The starting design was a 63-residue minibinder that laid two helices against a largely helical surface of its target, a W2 domain-containing protein. All structures and outcomes described here were computed predictions, and none was measured in an experiment.

Target sequence: MSDCSTPDESLSKRVLSPEELNRHLEKLLLEDMAGDEQIFDWVEANLDESQMSAPPFLRALMTAVCKAAVTGKHGEGEGYRGKSLWAQVDTTIIQRRLPVLLKYLNSDTERQLQALYALQALIVKLDQPPNLLRMFFDCLYDEDVISEDAFYKWENSKDPGEQQGKGVALKSVTAFFTWLREAEEESEDN

Starting binder: VEEARRKLILLIRYYMKFIRENAGNADDDDVKKEREYLRQRIERLRRRVPEEEEEERRRRRRQ

Structure prediction before any mutation:
Amino acid sequence: MSDCSTPDESLSKRVLSPEELNRHLEKLLLEDMAGDEQIFDWVEANLDESQMSAPPFLRALMTAVCKAAVTGKHGEGEGYRGKSLWAQVDTTIIQRRLPVLLKYLNSDTERQLQALYALQALIVKLDQPPNLLRMFFDCLYDEDVISEDAFYKWENSKDPGEQQGKGVALKSVTAFFTWLREAEEESEDN
Amino acid sequence: VEEARRKLILLIRYYMKFIRENAGNADDDDVKKEREYLRQRIERLRRRVPEEEEEERRRRRRQ
Repeated sequence: MSDCSTPDESLSKRVLSPEELNRHLEKLLLEDMAGDEQIFDWVEANLDESQMSAPPFLRALMTAVCKAAVTGKHGEGEGYRGKSLWAQVDTTIIQRRLPVLLKYLNSDTERQLQALYALQALIVKLDQPPNLLRMFFDCLYDEDVISEDAFYKWENSKDPGEQQGKGVALKSVTAFFTWLREAEEESEDN
Repeated sequence: VEEARRKLILLIRYYMKFIRENAGNADDDDVKKEREYLRQRIERLRRRVPEEEEEERRRRRRQ
């Protein structure tokens, strides 16, 4: 990956559209139940390094991982459209994908912010179950996938392209941010 | 040093505060669901702390 520092990213590999990226990653993660090595191999065969750090890929990856982790009660079947009280996060699925998530988010605040925008959009598609986003935030924070800085940047972001569902999303995670701020102010006994 | 341990301590403090602030509503369904969710989250973090400390000490030792 030594020569991806130049602005020729559009010429080094076939450019997959965001829709194609979503389709391929969802197939790998939801249909094929691919192992991490299969995911790494696919990414390296199809994307250059600049594409690996770009929003279309990062968003597709986060969306596919999070979709795989959504569970519902039997009353809603296996779908993503579970009623608000029944949608939950299977944290073991997130834990299994930590190597993939950590590799491509690379502790980079801006990449992590793109992942949060993808999660925001996924919640809109799922008809905004009231606790689902908070459960994802809790898990992503606990597992060190998303840093405090990225969460605060997402909270304060006024990016006009990312406002769909933001008001409802902010309300749904008020407790998460309240806790995060209180813990920071009261945790200095370490 | 121990980021998982720090998160665990902070979460336990939050859990205890939640219990205290909702003592008058302990039978409420939403309070019961949140209490159980926090308990499960605490348990998951608690299980991580010994594993990470042991694994990191064995793999990342500079000796």

On the binder's first helix, L10 and Y14 rested against the target's W179, flanked by salt bridges from K7 to target D144 and from K17 to target E182. On the second helix, E34 paired with target R134 and Y37 lay over target R134, M135 and D138. Further along, binder R41 and R48 met an acidic stretch of the target made of D138, D142, E143 and D144.

## Design 1: Two phenylalanines and a glutamine

With Y14→F/R44→Q/L45→F, the modelled interface deteriorated. Binder Y14 had leaned on target W179, R44 on T91 and L45 on D142. The variant could not be placed reliably, so its contacts were unknown, though losing a positive charge near the acidic stretch may have hurt.

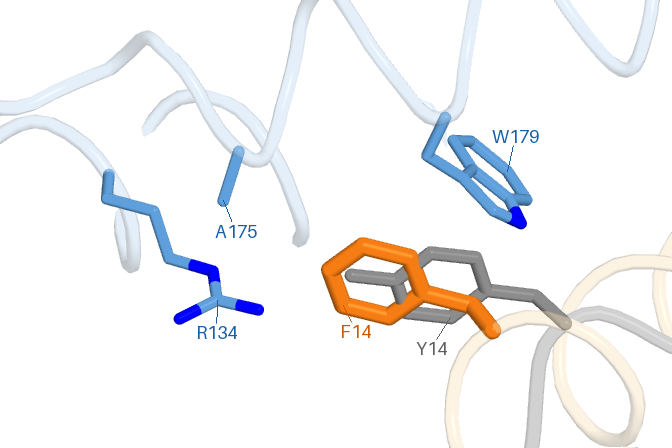
Y14→F near target R134, A175 and W179, with the old side chain in gray, the new one in orange and target residues in blue. These views use one predicted model apiece and draw its polar contacts as dashes; some don't hold up in repeat predictions, and the text doesn't count them.

## Design 2: Three arginines and a tyrosine exchanged

R6→Q/Y14→F/R41→Y/R48→K made the modelled interface deteriorate sharply, leaving the binder's position uncertain. Binder R41 had formed salt bridges with target D138 and D142, and R48 with E143 and D144. A neutral tyrosine cannot supply such charge pairs, which made R41→Y a plausible cause, though not an isolated one.

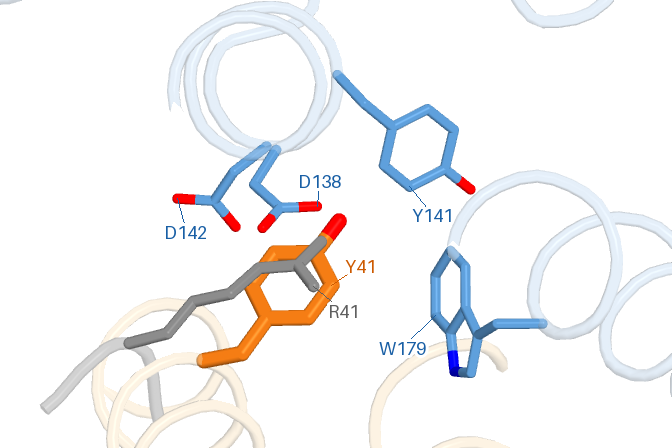
R41→Y among target D138, Y141, D142 and W179.

## Design 3: Basic residues on both helices

The modelled interface deteriorated under R6→S/K7→R/R13→K/R44→H, and no dependable arrangement emerged. Binder R6 and R13 had only grazed the target, whereas K7 had lain against target Y141, hydrogen-bonded to its backbone and paired with D144. Arginine kept that charge, but its broader tip may have fitted less well, and the binder lost positive charge overall.

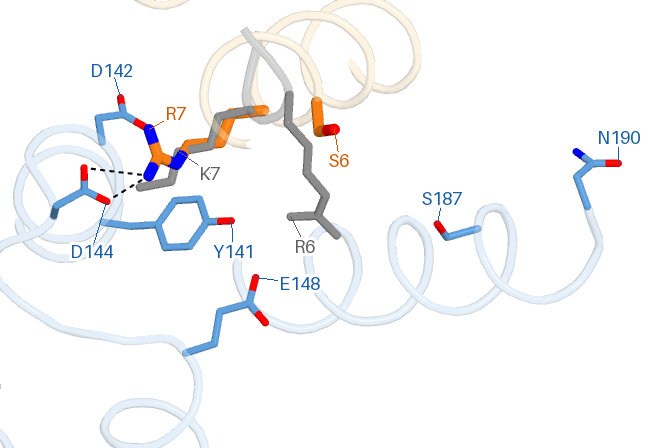
K7→R and R6→S beside target Y141, D144, E148 and S187.

## Design 4: Histidine, proline and serine

After R6→H/E34→P/Y37→S, the modelled interface deteriorated greatly. The changes removed the carboxylate that had paired with target R134 and the ring that had covered R134, M135 and D138. New contacts could not be trusted, but serine was probably too small for that surface, and proline may have distorted the helix.

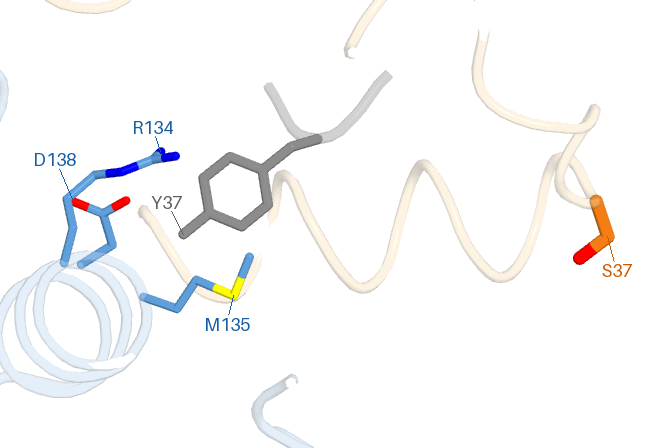
Y37→S by target R134, M135 and D138, with the variant laid onto the earlier design's pose.

## Design 5: Positions 17, 44 and 48

K17→V/R44→K/R48→N caused the modelled interface to deteriorate, with no convincing placement. Valine could not reproduce the salt bridge from binder K17 to target E182, nor asparagine those from R48 to target E143 and D144, which may explain the loss. The starting design remained the best design so far.

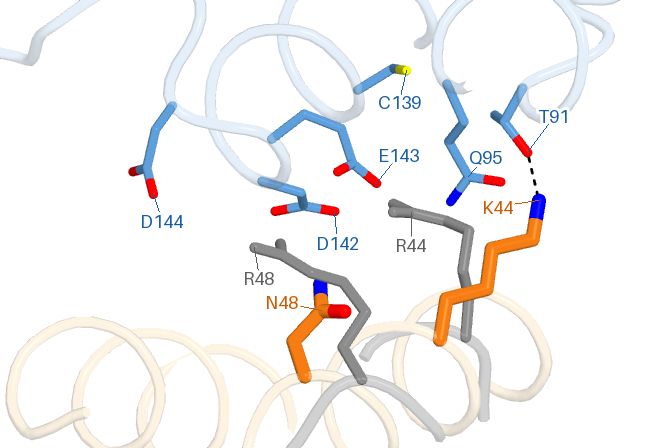
R44→K and R48→N near target T91, Q95, D142, E143 and D144.

## Design 6: Hydrophobic exchanges and an arginine

With L10→F/L11→A/K33→R/Y37→M, the modelled interface improved greatly. Binder L10 had contacted target W179 and A183, and the larger F10 also reached E182 and E186. Binder M37 gave up the tyrosine's hydrogen bond to target D138 and settled against N131, R134 and M135. Elsewhere, binder Y14 gained contact with target E182, and R44 with C139.

Binder A11 and R33 only brushed the target, so broader coverage by the ring and a better fit of the flexible methionine seemed the likelier explanations, although no change was tested alone. All four were carried forward into the new best design so far.

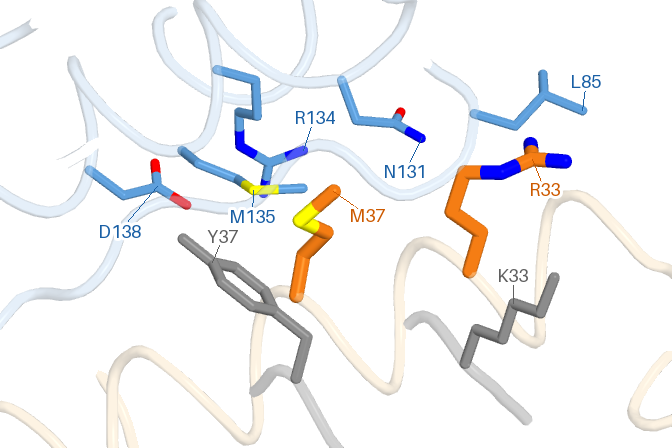
Y37→M and K33→R near target L85, N131, R134, M135 and D138.

## Design 7: Histidine, asparagine and tyrosine

F10→H/R33→N/R48→Y led the modelled interface to deteriorate. Binder H10 kept the phenylalanine's neighbors and added hydrogen bonds to target E186 and the backbone of W179 and A183. Binder N33 hydrogen-bonded to target N131, and Y48 to Q95 and E143. However, R48's salt bridges and its bond to the backbone of target D142 disappeared. Polar groups must shed water to pair up, so the new hydrogen bonds may have repaid too little of that loss.

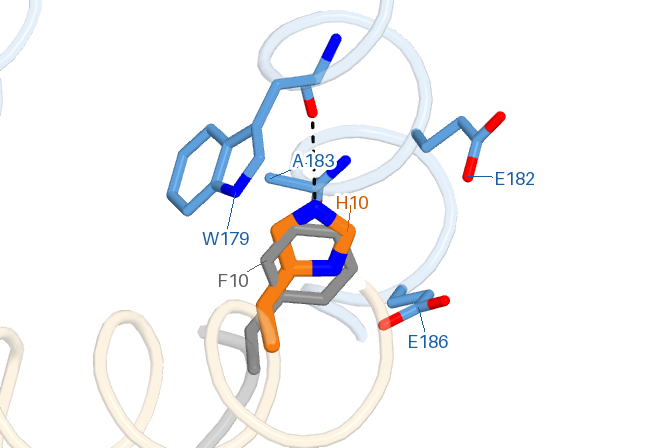
F10→H against target W179, E182, A183 and E186.

## Design 8: The loop and the second helix

The modelled interface improved with D27→G/R44→V/E51→R. Binder E51 had made no lasting contact, but R51 formed a salt bridge with target E143. Binder R48 gave up its own bridge to E143 and now also rested against D144. Binder V44 lost the arginine's salt bridge to target D142, yet stayed against T91 and E143 and hydrogen-bonded through its backbone to Q95, as R47 also gained a bond to Q95.

Binder position 27 had no persistent contact before or after. Turning an acid into a base beside the target's acidic stretch plausibly helped, though the changes were not separated. All three were kept, and this became the best design so far.

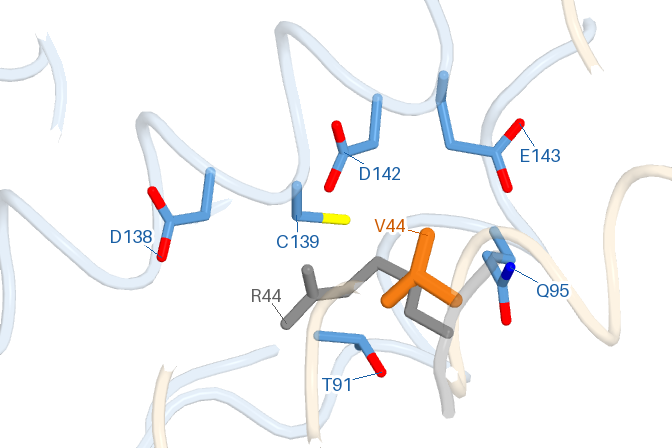
R44→V among target T91, Q95, C139, D142 and E143.

## Design 9: A lysine and two tyrosines

R41→K/L45→Y/R47→Y brought a large deterioration of the modelled interface. Binder K41 retained the salt bridges to target D138 and D142, and Y45 added a hydrogen bond to D142. In contrast, Y47 lost the arginine's hydrogen bonds to target T91 and Q95. Binder V44 also left T91, and K7 lost its bond to the backbone of target Y141. These scattered losses suggested that the binder sat less well despite keeping its central charge pairs.

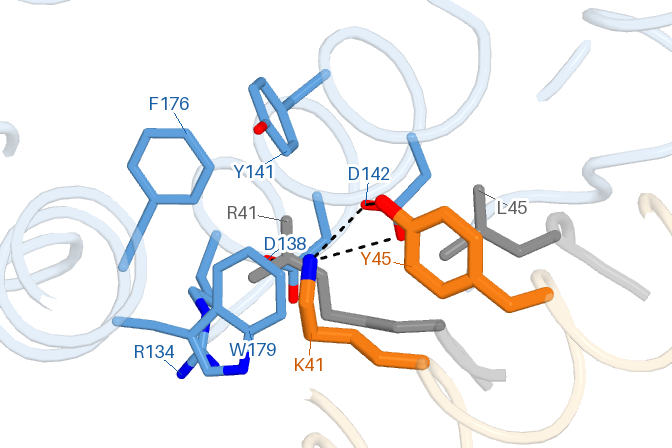
R41→K and L45→Y near target D138, Y141, D142 and W179.

## Design 10: Positions 34, 41 and 48

Under E34→D/R41→A/R48→P, the modelled interface deteriorated severely, and the complex could not be modelled with confidence. Both binder arginines had been paired with target aspartates, and R41 had also lain against target W179. Their removal probably weighed heavily, perhaps compounded by a proline within the helix and a shorter reach toward target R134.

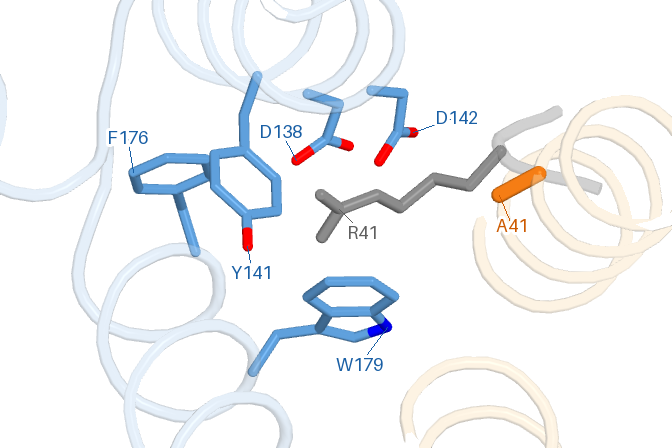
R41→A by target D138, D142 and W179, with the variant laid onto the earlier design's pose.

## Design 11: Asparagine, proline and isoleucine

The modelled interface deteriorated steeply after F10→N/E34→P/L38→I, and the binder found no reliable seat. Its L38 had only skimmed the target. More likely causes were the loss of the ring spanning target W179 to E186, and a helix-breaking proline replacing the partner of target R134.

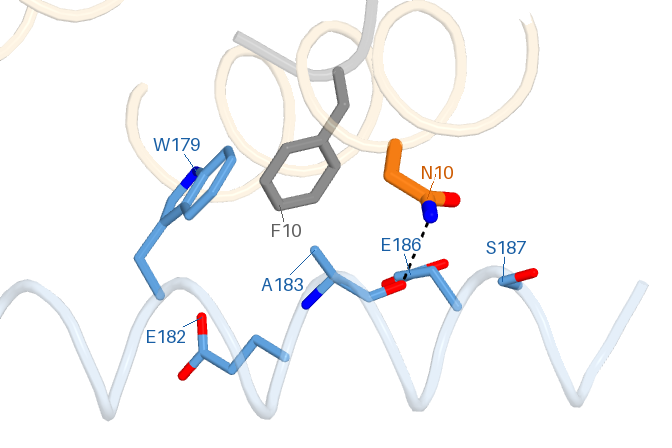
F10→N beside target W179, E182, A183, E186 and S187.

## Design 12: Polar exchanges on both helices

Y14→R/R33→K/E34→N/R48→K made the modelled interface deteriorate greatly. Binder Y14 had offered an aromatic ring to target W179 and E182, and E34 a negative charge to R134, and both features were gone. Lysine at 48 also had fewer hydrogen-bond donors than arginine. Any of these could have mattered, but the placement was too doubtful to tell.

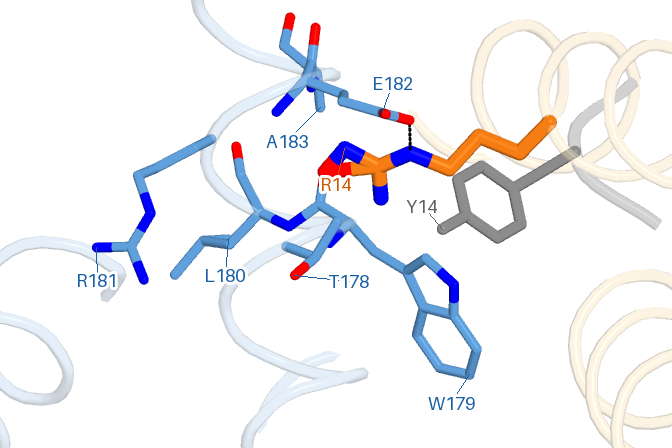
Y14→R alongside target residues T178 through A183.

## Design 13: An alanine and two reversions

With F10→A/M37→Y/V44→R, the modelled interface deteriorated by a wide margin. Binder Y37 recovered its hydrogen bond to target D138, and R44 its salt bridge to D142. The small A10 still met target W179 and A183 but no longer reached E182 or E186. Binder Y14 and K17 also lost their hold on E182, and R47 its bond to T91. This fitted the idea that a large ring at position 10 helped seat the first helix, although the reversions may have contributed.

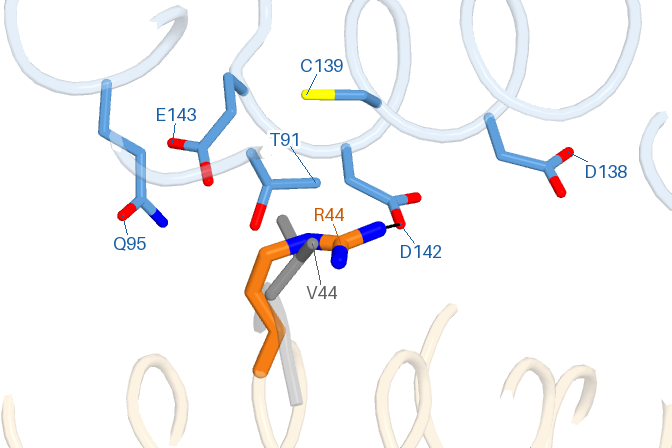
V44→R among target T91, Q95, D138, D142 and E143.

## Design 14: Four charges made neutral

A large deterioration of the modelled interface followed R33→Q/E34→I/R47→L/R51→V. Binder E34, R47 and R51 had made polar links to target R134, to T91 and Q95, and to E143, respectively. Hydrocarbon side chains cannot form these links, which may be why no trustworthy complex appeared.

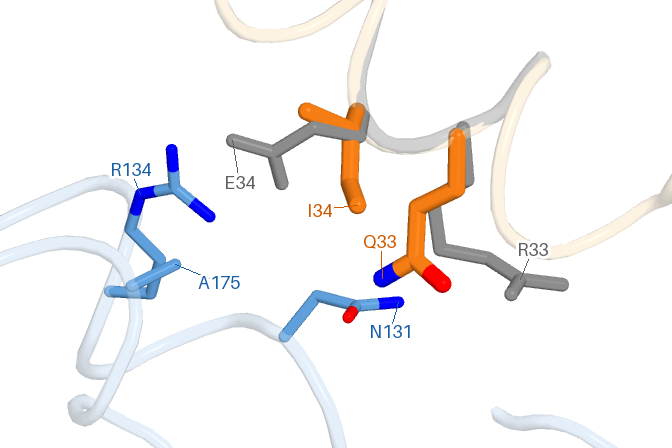
R33→Q and E34→I near target N131, R134 and A175, with the variant laid onto the earlier design's pose.

## Design 15: Positions 6, 38, 41 and 45

On R6→E/L38→F/R41→S/L45→Y, the modelled interface deteriorated sharply. The binder shifted to a different pose, with its F38 against the target's E37 and F40. Binder E6 and S41 had no stable partners, and Y45 only grazed target L98. Without R41 to pair with target D138 and D142, the original site may no longer have been preferred.

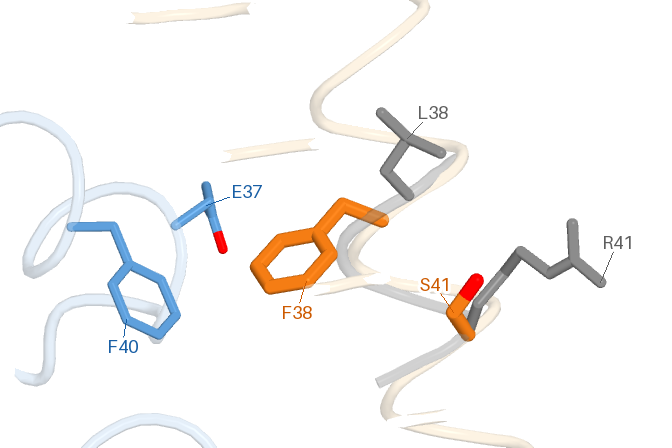
R41→S and L38→F with target E37 and F40, the old binder laid onto the new pose.

## What the predictions favor

Design 8 was the best overall, carrying L10→F/L11→A/D27→G/K33→R/Y37→M/R44→V/E51→R. Its modelled interface was confidently placed and greatly improved over the start, although binder E3 sat close to the like-charged target D144.

Final binder: VEEARRKLIFAIRYYMKFIRENAGNAGDDDVKREREMLRQRIEVLRRRVPREEEEERRRRRRQ

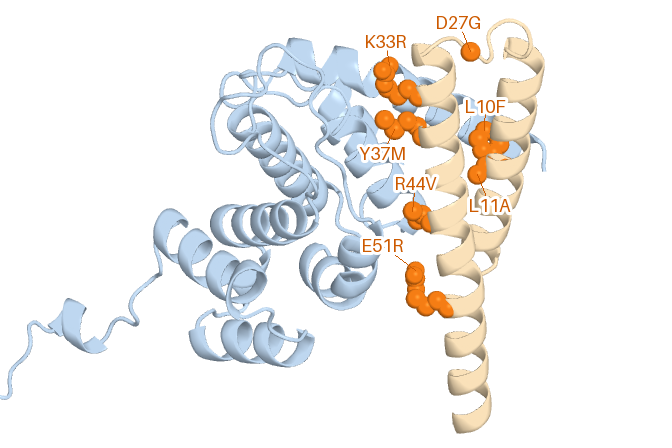
The whole final complex, with the target in pale blue, the binder in pale orange and side chains that differ from the start as orange spheres.

Because changes always came in groups, preferences at single positions remained inferences. Around target W179, the predictions favored aromatic rings at binder positions 10 and 14, bordered by K7, R13 and K17 to pair with target D144, E186 and E182. Near target R134, they favored glutamate at 34 and a flexible, nonpolar methionine at 37.

Along the acidic stretch they favored well-placed binder arginines: R41 for target D138 and D142, R48 for D144 and R51 for E143, with R47 hydrogen-bonding to nearby T91 and Q95. Between these, nonpolar V44 and L45 sufficed. The changes to avoid, by these predictions, were a small or polar residue at 10, replacement of E34, R41 or R48 even by a similar charge, an aromatic ring at 45, and proline in the second helix.